The target was the flagellar export chaperone FliS from Kistimonas.

Target sequence: MAYSMGSQNKPVAEGYGNTLRHRSMAANQGERLVLVYTTLVNQLMQAQGYMERHMWAAKGETVGRCLDIFTCLQSSLDHDRGGSIAGNLDELYRYCMLRLLQASRSNEPAIIAEIVHLVKTLKSAWDEIV

Starting antibody Fv, numbered sequentially along each chain: VH: QVQLQQSDAELVKPGASVKISCKASGYDFSVAIIHWVKQKPEQGLEWIGYIWELLGLIKYNEKFKGKATLTADKSSSTAYMQLNSLTSEDSAVYFCKMPSYPYWGQGTTLTVSS VL: DIVMTQSQKFMSTSLGNRVSVTCKASQNIGGYLAWFQQKPGQSPKTLIYSASSRYSGVPDRFTGSGSGTDFTLTINNVQSEDLAEYFCQQDYSHPYTFGGGTKLEIK

In silico complex, binder last:
Amino acid sequence: MAYSMGSQNKPVAEGYGNTLRHRSMAANQGERLVLVYTTLVNQLMQAQGYMERHMWAAKGETVGRCLDIFTCLQSSLDHDRGGSIAGNLDELYRYCMLRLLQASRSNEPAIIAEIVHLVKTLKSAWDEIV
Amino acid sequence: QVQLQQSDAELVKPGASVKISCKASGYDFSVAIIHWVKQKPEQGLEWIGYIWELLGLIKYNEKFKGKATLTADKSSSTAYMQLNSLTSEDSAVYFCKMPSYPYWGQGTTLTVSS
Amino acid sequence: DIVMTQSQKFMSTSLGNRVSVTCKASQNIGGYLAWFQQKPGQSPKTLIYSASSRYSGVPDRFTGSGSGTDFTLTINNVQSEDLAEYFCQQDYSHPYTFGGGTKLEIK
């Protein structure tokens, strides 16, 4: 699992007995995760814009989509293979969802900025996670 | 509310090492990402790297690998940057910051003088 | 590395005028751009994040615009306290890089 494998020195090495197909699938999962983070950042930035322009219906719909994406990321964690890193990612996703709900309730785009920067850092770090 | 307090200015000799601290308060350090930035008057701003303690992630600008070492102490909510093998080129103001927080640390002036 | 270019190092203006500080990225960075203000002798302060979003406490006369490769910080009704250097930074990919800065002087 992609950031299960971004976990801690554990093994992408588990895949070393794998066929070429399995290595390709691991790379594809990494690319998919980067695409998910990219989509999430774009949706969060869109929610910022809707909030600033007082487009409340569009903001609510976009926030809802961001929450769905975070829930999906959270549910796809492999705690058995990911160990403490999976637990820490779960904590991070939960933190982001709680802050997003707060930002939406209070219409404070600065709180979305915090979340955007956390997810941007996850996105940028994916290609370099060991 | 959120504050980044850096250690005091340093005057050191070439070849020495220095460790600059950045204490975060008013924010959950366990989710904090601490970036470090170098500023020289004529050379502008350079990103050194960041540490994200929660995920065990440390990223360096390639230019600063071997020069800078980033660490953190969760129990004291403090990030550290150690600079090694100092030369006059390392004389600068060094800032810590969190990405989305609008105010930076106050800066730590490092003077490397023979 | 993504090169961030602020083509004007110095700009001079009068109180009440409108000025635009430009920043160009060497590749498409979407909206992954921030603007910073640094007054003499002070640490930087972030004005704009995500290309166009102001932080709380930043006057409305500061506006950010642009996406992709071309970005602008516009200061309307320039005030004496706007005497500062203005930097852009991309946070699209590592290493994060800054523009060279634009010093705003008030005549």

All structures and binding effects described here were computed rather than measured.

## Mutant 1: light-chain Tyr49

Light-chain tyrosine 49, a framework residue resting against target Gln48 and Ala113, was changed to methionine. The change was annotated as neutral for predicted affinity, and the starting design was retained. Methionine kept only the Ala113 contact, suggesting that a flexible nonpolar side chain could stand in for the ring.

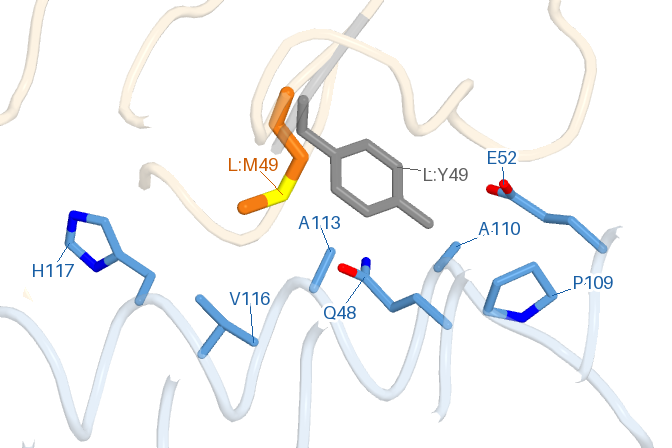
Light-chain tyrosine 49 to methionine near target Gln48 and Ala113, with the old side chain gray, the new one orange and target residues blue. The close-ups each come from a single predicted structure, whose polar contacts are dashed; only those that persist from model to model count as bonds in the text.

## Mutant 2: heavy-chain Leu54

Heavy-chain leucine 54, in CDR-H2, was changed to glutamine. The leucine lay against target Asn88 and Leu92, and its backbone hydrogen-bonded to Asn88. The change was expected to weaken binding greatly and was dropped. The mutant could not be placed reliably on the target, so its contacts were unknown. A polar amide was probably a poor partner for Leu92.

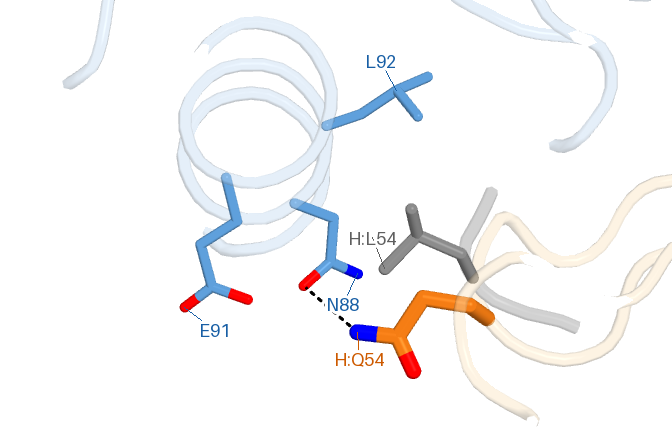
Heavy-chain leucine 54 to glutamine, with target Asn88, Glu91 and Leu92.

## Mutant 3: light-chain His94

Light-chain histidine 94, in CDR-L3, only grazed target Ser124 and Glu128 and was changed to tyrosine. The mutant showed improved predicted binding and became the best design so far. Tyrosine packed against Ser124 and hydrogen-bonded to it, plausibly because its longer side chain bridged a gap. Other contacts shifted too: heavy-chain Ser30 gained a hydrogen bond to target Glu91, and heavy-chain Leu57 met target Ala125, so the benefit may not have been purely local.

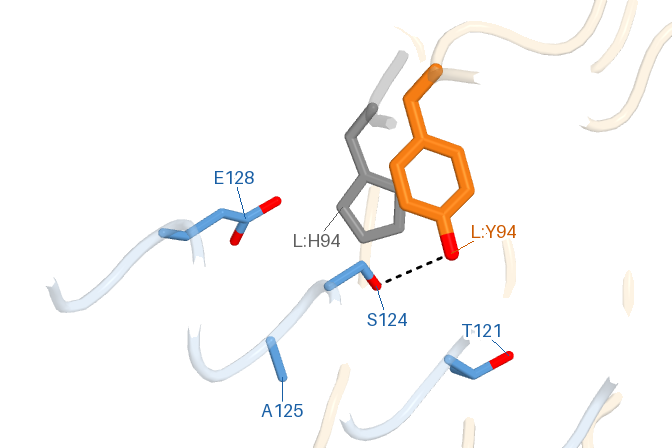
Light-chain histidine 94 to tyrosine, with target Ser124 and Glu128.

## Mutant 4: heavy-chain Ser100

Heavy-chain serine 100, in CDR-H3, was changed to glycine. The serine made only slight contact with target Glu114 and His117. In the model, the mutant behaved as an improved binder, and the change was carried forward. Glycine merely brushed those residues and target Ala110 and Ala113, so the contacts did not explain the gain. Removing the side chain may have let the loop settle more easily against the helix.

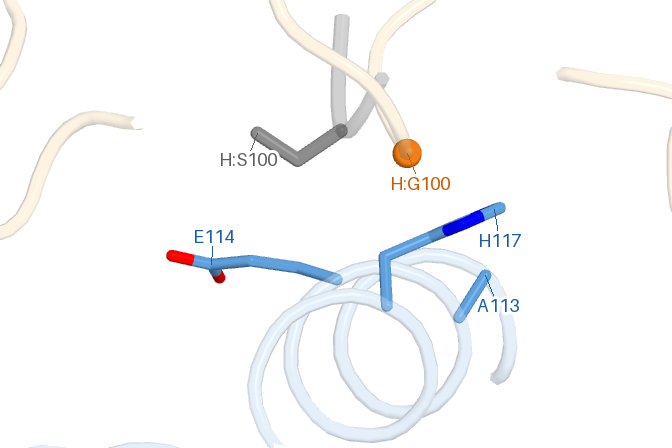
Heavy-chain serine 100 to glycine near target Glu114 and His117, with the old binder laid onto the new pose.

## Mutant 5: light-chain Tyr32

Light-chain tyrosine 32, in CDR-L1, packed against target Met45 and Lys120 and was changed to phenylalanine. The predicted interaction was greatly weakened, and tyrosine was kept. Phenylalanine touched the same two residues. The missing hydroxyl evidently mattered in the model, although the contacts did not reveal why.

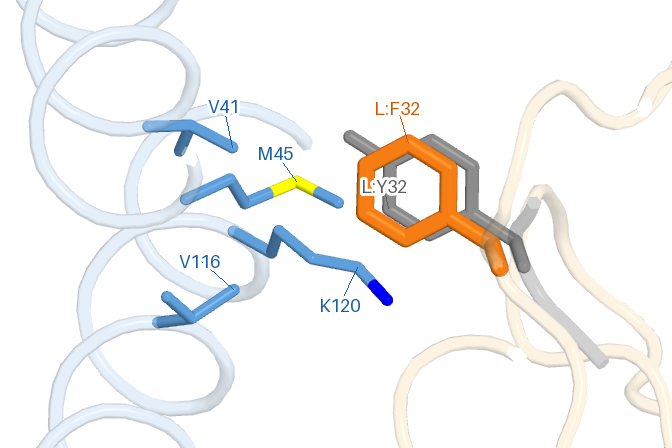
Light-chain tyrosine 32 to phenylalanine, with target Met45 and Lys120.

## Mutant 6: heavy-chain Trp52

Heavy-chain tryptophan 52, in CDR-H2, was changed to phenylalanine. Its indole covered target Leu92, Leu118, Thr121 and Leu122. The change was annotated as strongly reducing predicted affinity and was discarded. Phenylalanine retained three partners but lost Leu122, and light-chain contacts gained elsewhere did not compensate. This largely hydrophobic patch probably needed the larger ring system to fill it.

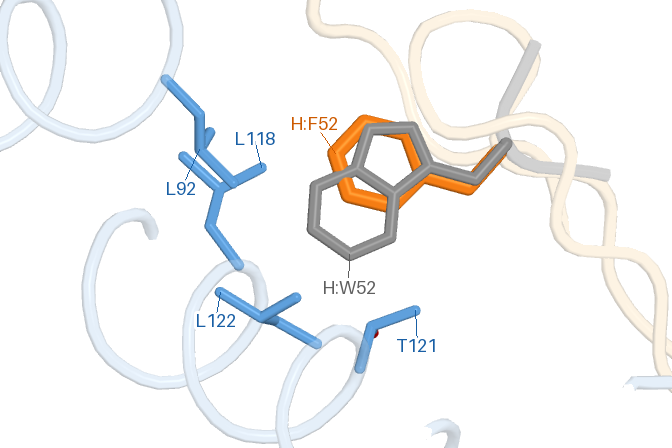
Heavy-chain tryptophan 52 to phenylalanine, with target Leu92, Leu118, Thr121 and Leu122.

## Mutant 7: heavy-chain Tyr50

Heavy-chain tyrosine 50, a CDR-H2 residue lying against target Thr121, was changed to asparagine. This was expected to weaken binding, so the best design so far stood. Asparagine made no consistent contact with the target, probably because it lacked the reach and broad packing surface of the ring.

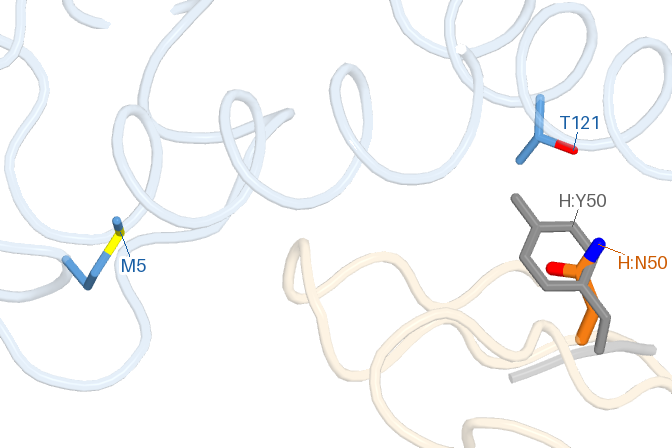
Heavy-chain tyrosine 50 to asparagine, with target Met5 and Thr121.

## Mutant 8: heavy-chain Ile33

Heavy-chain isoleucine 33, in CDR-H1, packed against target Leu118 and Thr121 and was changed to histidine. The mutant showed reduced predicted binding and was set aside. Histidine kept both contacts and added a hydrogen bond to Thr121. That bond may not have repaid the cost of burying a polar ring beside Leu118.

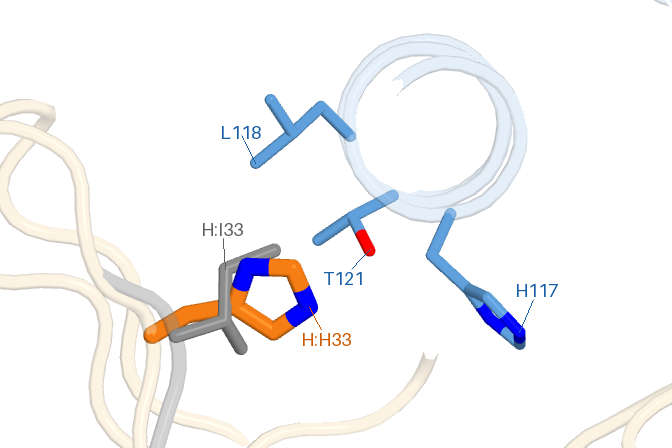
Heavy-chain isoleucine 33 to histidine, with target Leu118 and Thr121.

## Mutant 9: heavy-chain Ile58

Heavy-chain isoleucine 58, in CDR-H2, was changed to methionine. The isoleucine skimmed Tyr3, Ser4, Met5 and Asn9 near the target's N-terminus. In the model, the mutant behaved much like the best design so far and was not adopted. Methionine formed a backbone hydrogen bond to Asn9, but a contact with this possibly mobile segment seemed to add little.

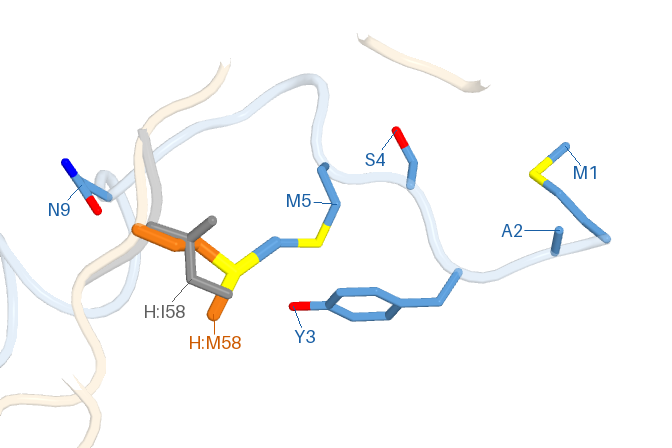
Heavy-chain isoleucine 58 to methionine, with target Tyr3, Ser4, Met5 and Asn9.

## Mutant 10: light-chain Tyr49

Light-chain tyrosine 49 was again changed to methionine, now alongside light-chain Tyr94 and heavy-chain Gly100. Here the tyrosine packed against target Ala110 and Ala113 and hydrogen-bonded to the Ala110 backbone. The predicted interaction was essentially preserved, and tyrosine stayed. Methionine lay against Ala113 and His117, while light-chain Tyr96 gained a hydrogen bond to target Lys120. The new contacts may have offset the lost ones.

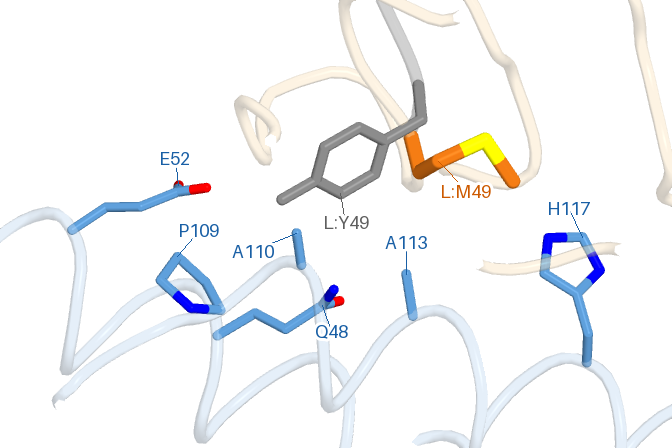
Light-chain tyrosine 49 to methionine, with target Ala110, Ala113 and His117.

## Mutant 11: heavy-chain Tyr27

Heavy-chain tyrosine 27, in CDR-H1, was changed to asparagine. The tyrosine hydrogen-bonded to target Tyr95 and Glu114 and also packed against Glu114. The change was annotated as roughly neutral for predicted affinity and was not kept. Asparagine had no lasting target contact, suggesting that those bonds contributed little, perhaps because water could satisfy the same groups.

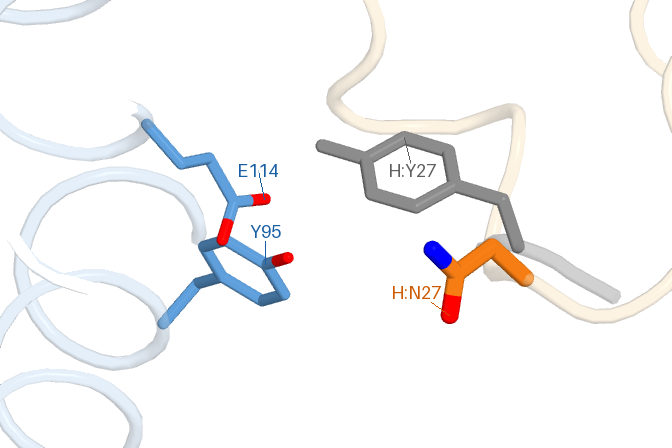
Heavy-chain tyrosine 27 to asparagine, with target Tyr95 and Glu114.

## Mutant 12: heavy-chain Tyr50

Heavy-chain tyrosine 50, still resting on target Thr121, was changed to lysine. This was expected to weaken binding severely, and tyrosine was retained. No dependable pose emerged. Together with the asparagine mutant, this suggested that the site favored an aromatic ring, and a partly buried charge may have added a further penalty.

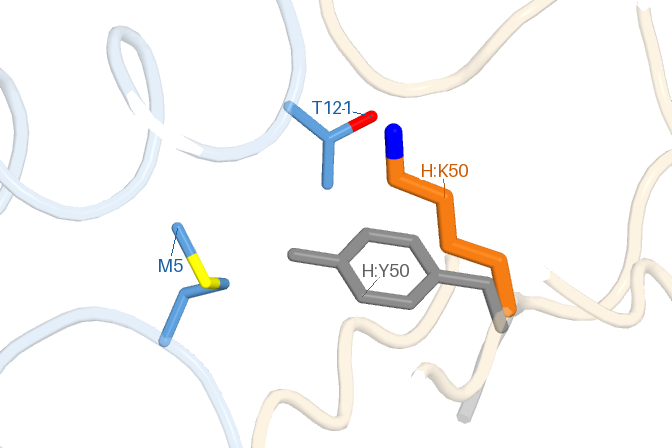
Heavy-chain tyrosine 50 to lysine near target Met5 and Thr121, with the mutant laid onto the earlier design's pose.

## Mutant 13: heavy-chain Tyr101

Heavy-chain tyrosine 101, in CDR-H3, was changed to leucine. The tyrosine hydrogen-bonded to target Arg99 and Glu114 and packed against the latter. The mutant showed improved predicted binding and became the best design so far. Leucine gave up both bonds and scarcely reached Glu114, so the contacts did not account for the gain. A smaller side chain may have eased crowding around the loop.

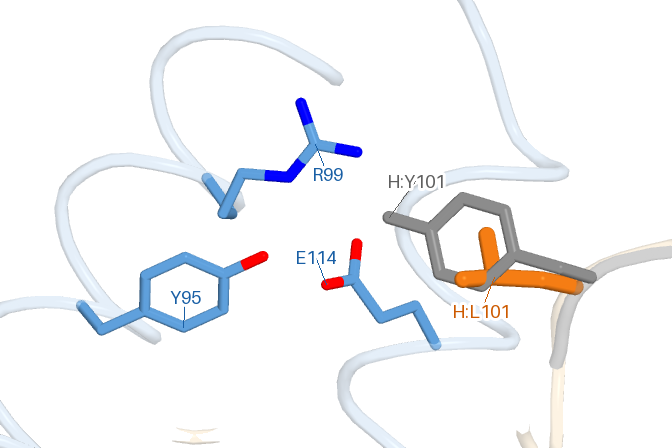
Heavy-chain tyrosine 101 to leucine, with target Tyr95, Arg99 and Glu114.

## Mutant 14: heavy-chain Ile58

Heavy-chain isoleucine 58, which by now had no consistent target contact, was changed to threonine. The mutant was modelled as about equivalent to the best design so far and was not adopted. Threonine did not engage the target either. As with methionine, the result suggested a tolerant position outside the main interface.

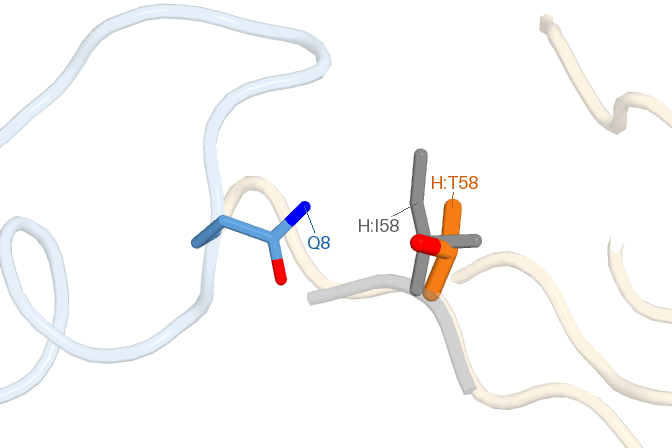
Heavy-chain isoleucine 58 to threonine, with target Gln8.

## The final design

The best design overall was mutant 13, which combined light-chain histidine 94 to tyrosine, heavy-chain serine 100 to glycine and heavy-chain tyrosine 101 to leucine. It was predicted to bind far better than the starting design, with a confidently modelled interface.

Final sequence: VH: QVQLQQSDAELVKPGASVKISCKASGYDFSVAIIHWVKQKPEQGLEWIGYIWELLGLIKYNEKFKGKATLTADKSSSTAYMQLNSLTSEDSAVYFCKMPGLPYWGQGTTLTVSS VL: DIVMTQSQKFMSTSLGNRVSVTCKASQNIGGYLAWFQQKPGQSPKTLIYSASSRYSGVPDRFTGSGSGTDFTLTINNVQSEDLAEYFCQQDYSYPYTFGGGTKLEIK

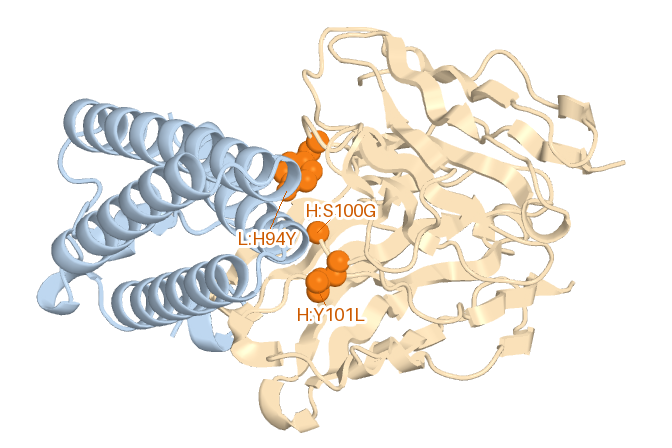
The whole final complex, with the target pale blue, the binder pale orange and the side chains that differ from the start as orange spheres.

## What the predictions favored

The predictions favored hydrophobic cover for the helical surface formed by target Leu92, Leu118, Thr121 and Leu122. This called for a large indole at heavy-chain 52, nonpolar side chains at heavy-chain 33 and 54, and an aromatic ring at heavy-chain 50. Beside target Met45 and Lys120, light-chain 32 needed tyrosine rather than phenylalanine. Salt bridges from light-chain Asp91 to target Lys120 and from heavy-chain Lys59 to target Glu128 were present in both the starting and final designs, but were not tested.

Near target Glu114, the predictions preferred smaller CDR-H3 residues, namely glycine at heavy-chain 100 and leucine at 101. Tyrosine was favored at light-chain 94, although its bond to target Ser124 was not among the final contacts. Heavy-chain 27 and 58 and light-chain 49 tolerated the replacements tried.

The changes to avoid were shrinking heavy-chain Trp52, removing the hydroxyl of light-chain Tyr32, and placing polar or charged side chains on the hydrophobic patch, even when they offered an extra hydrogen bond.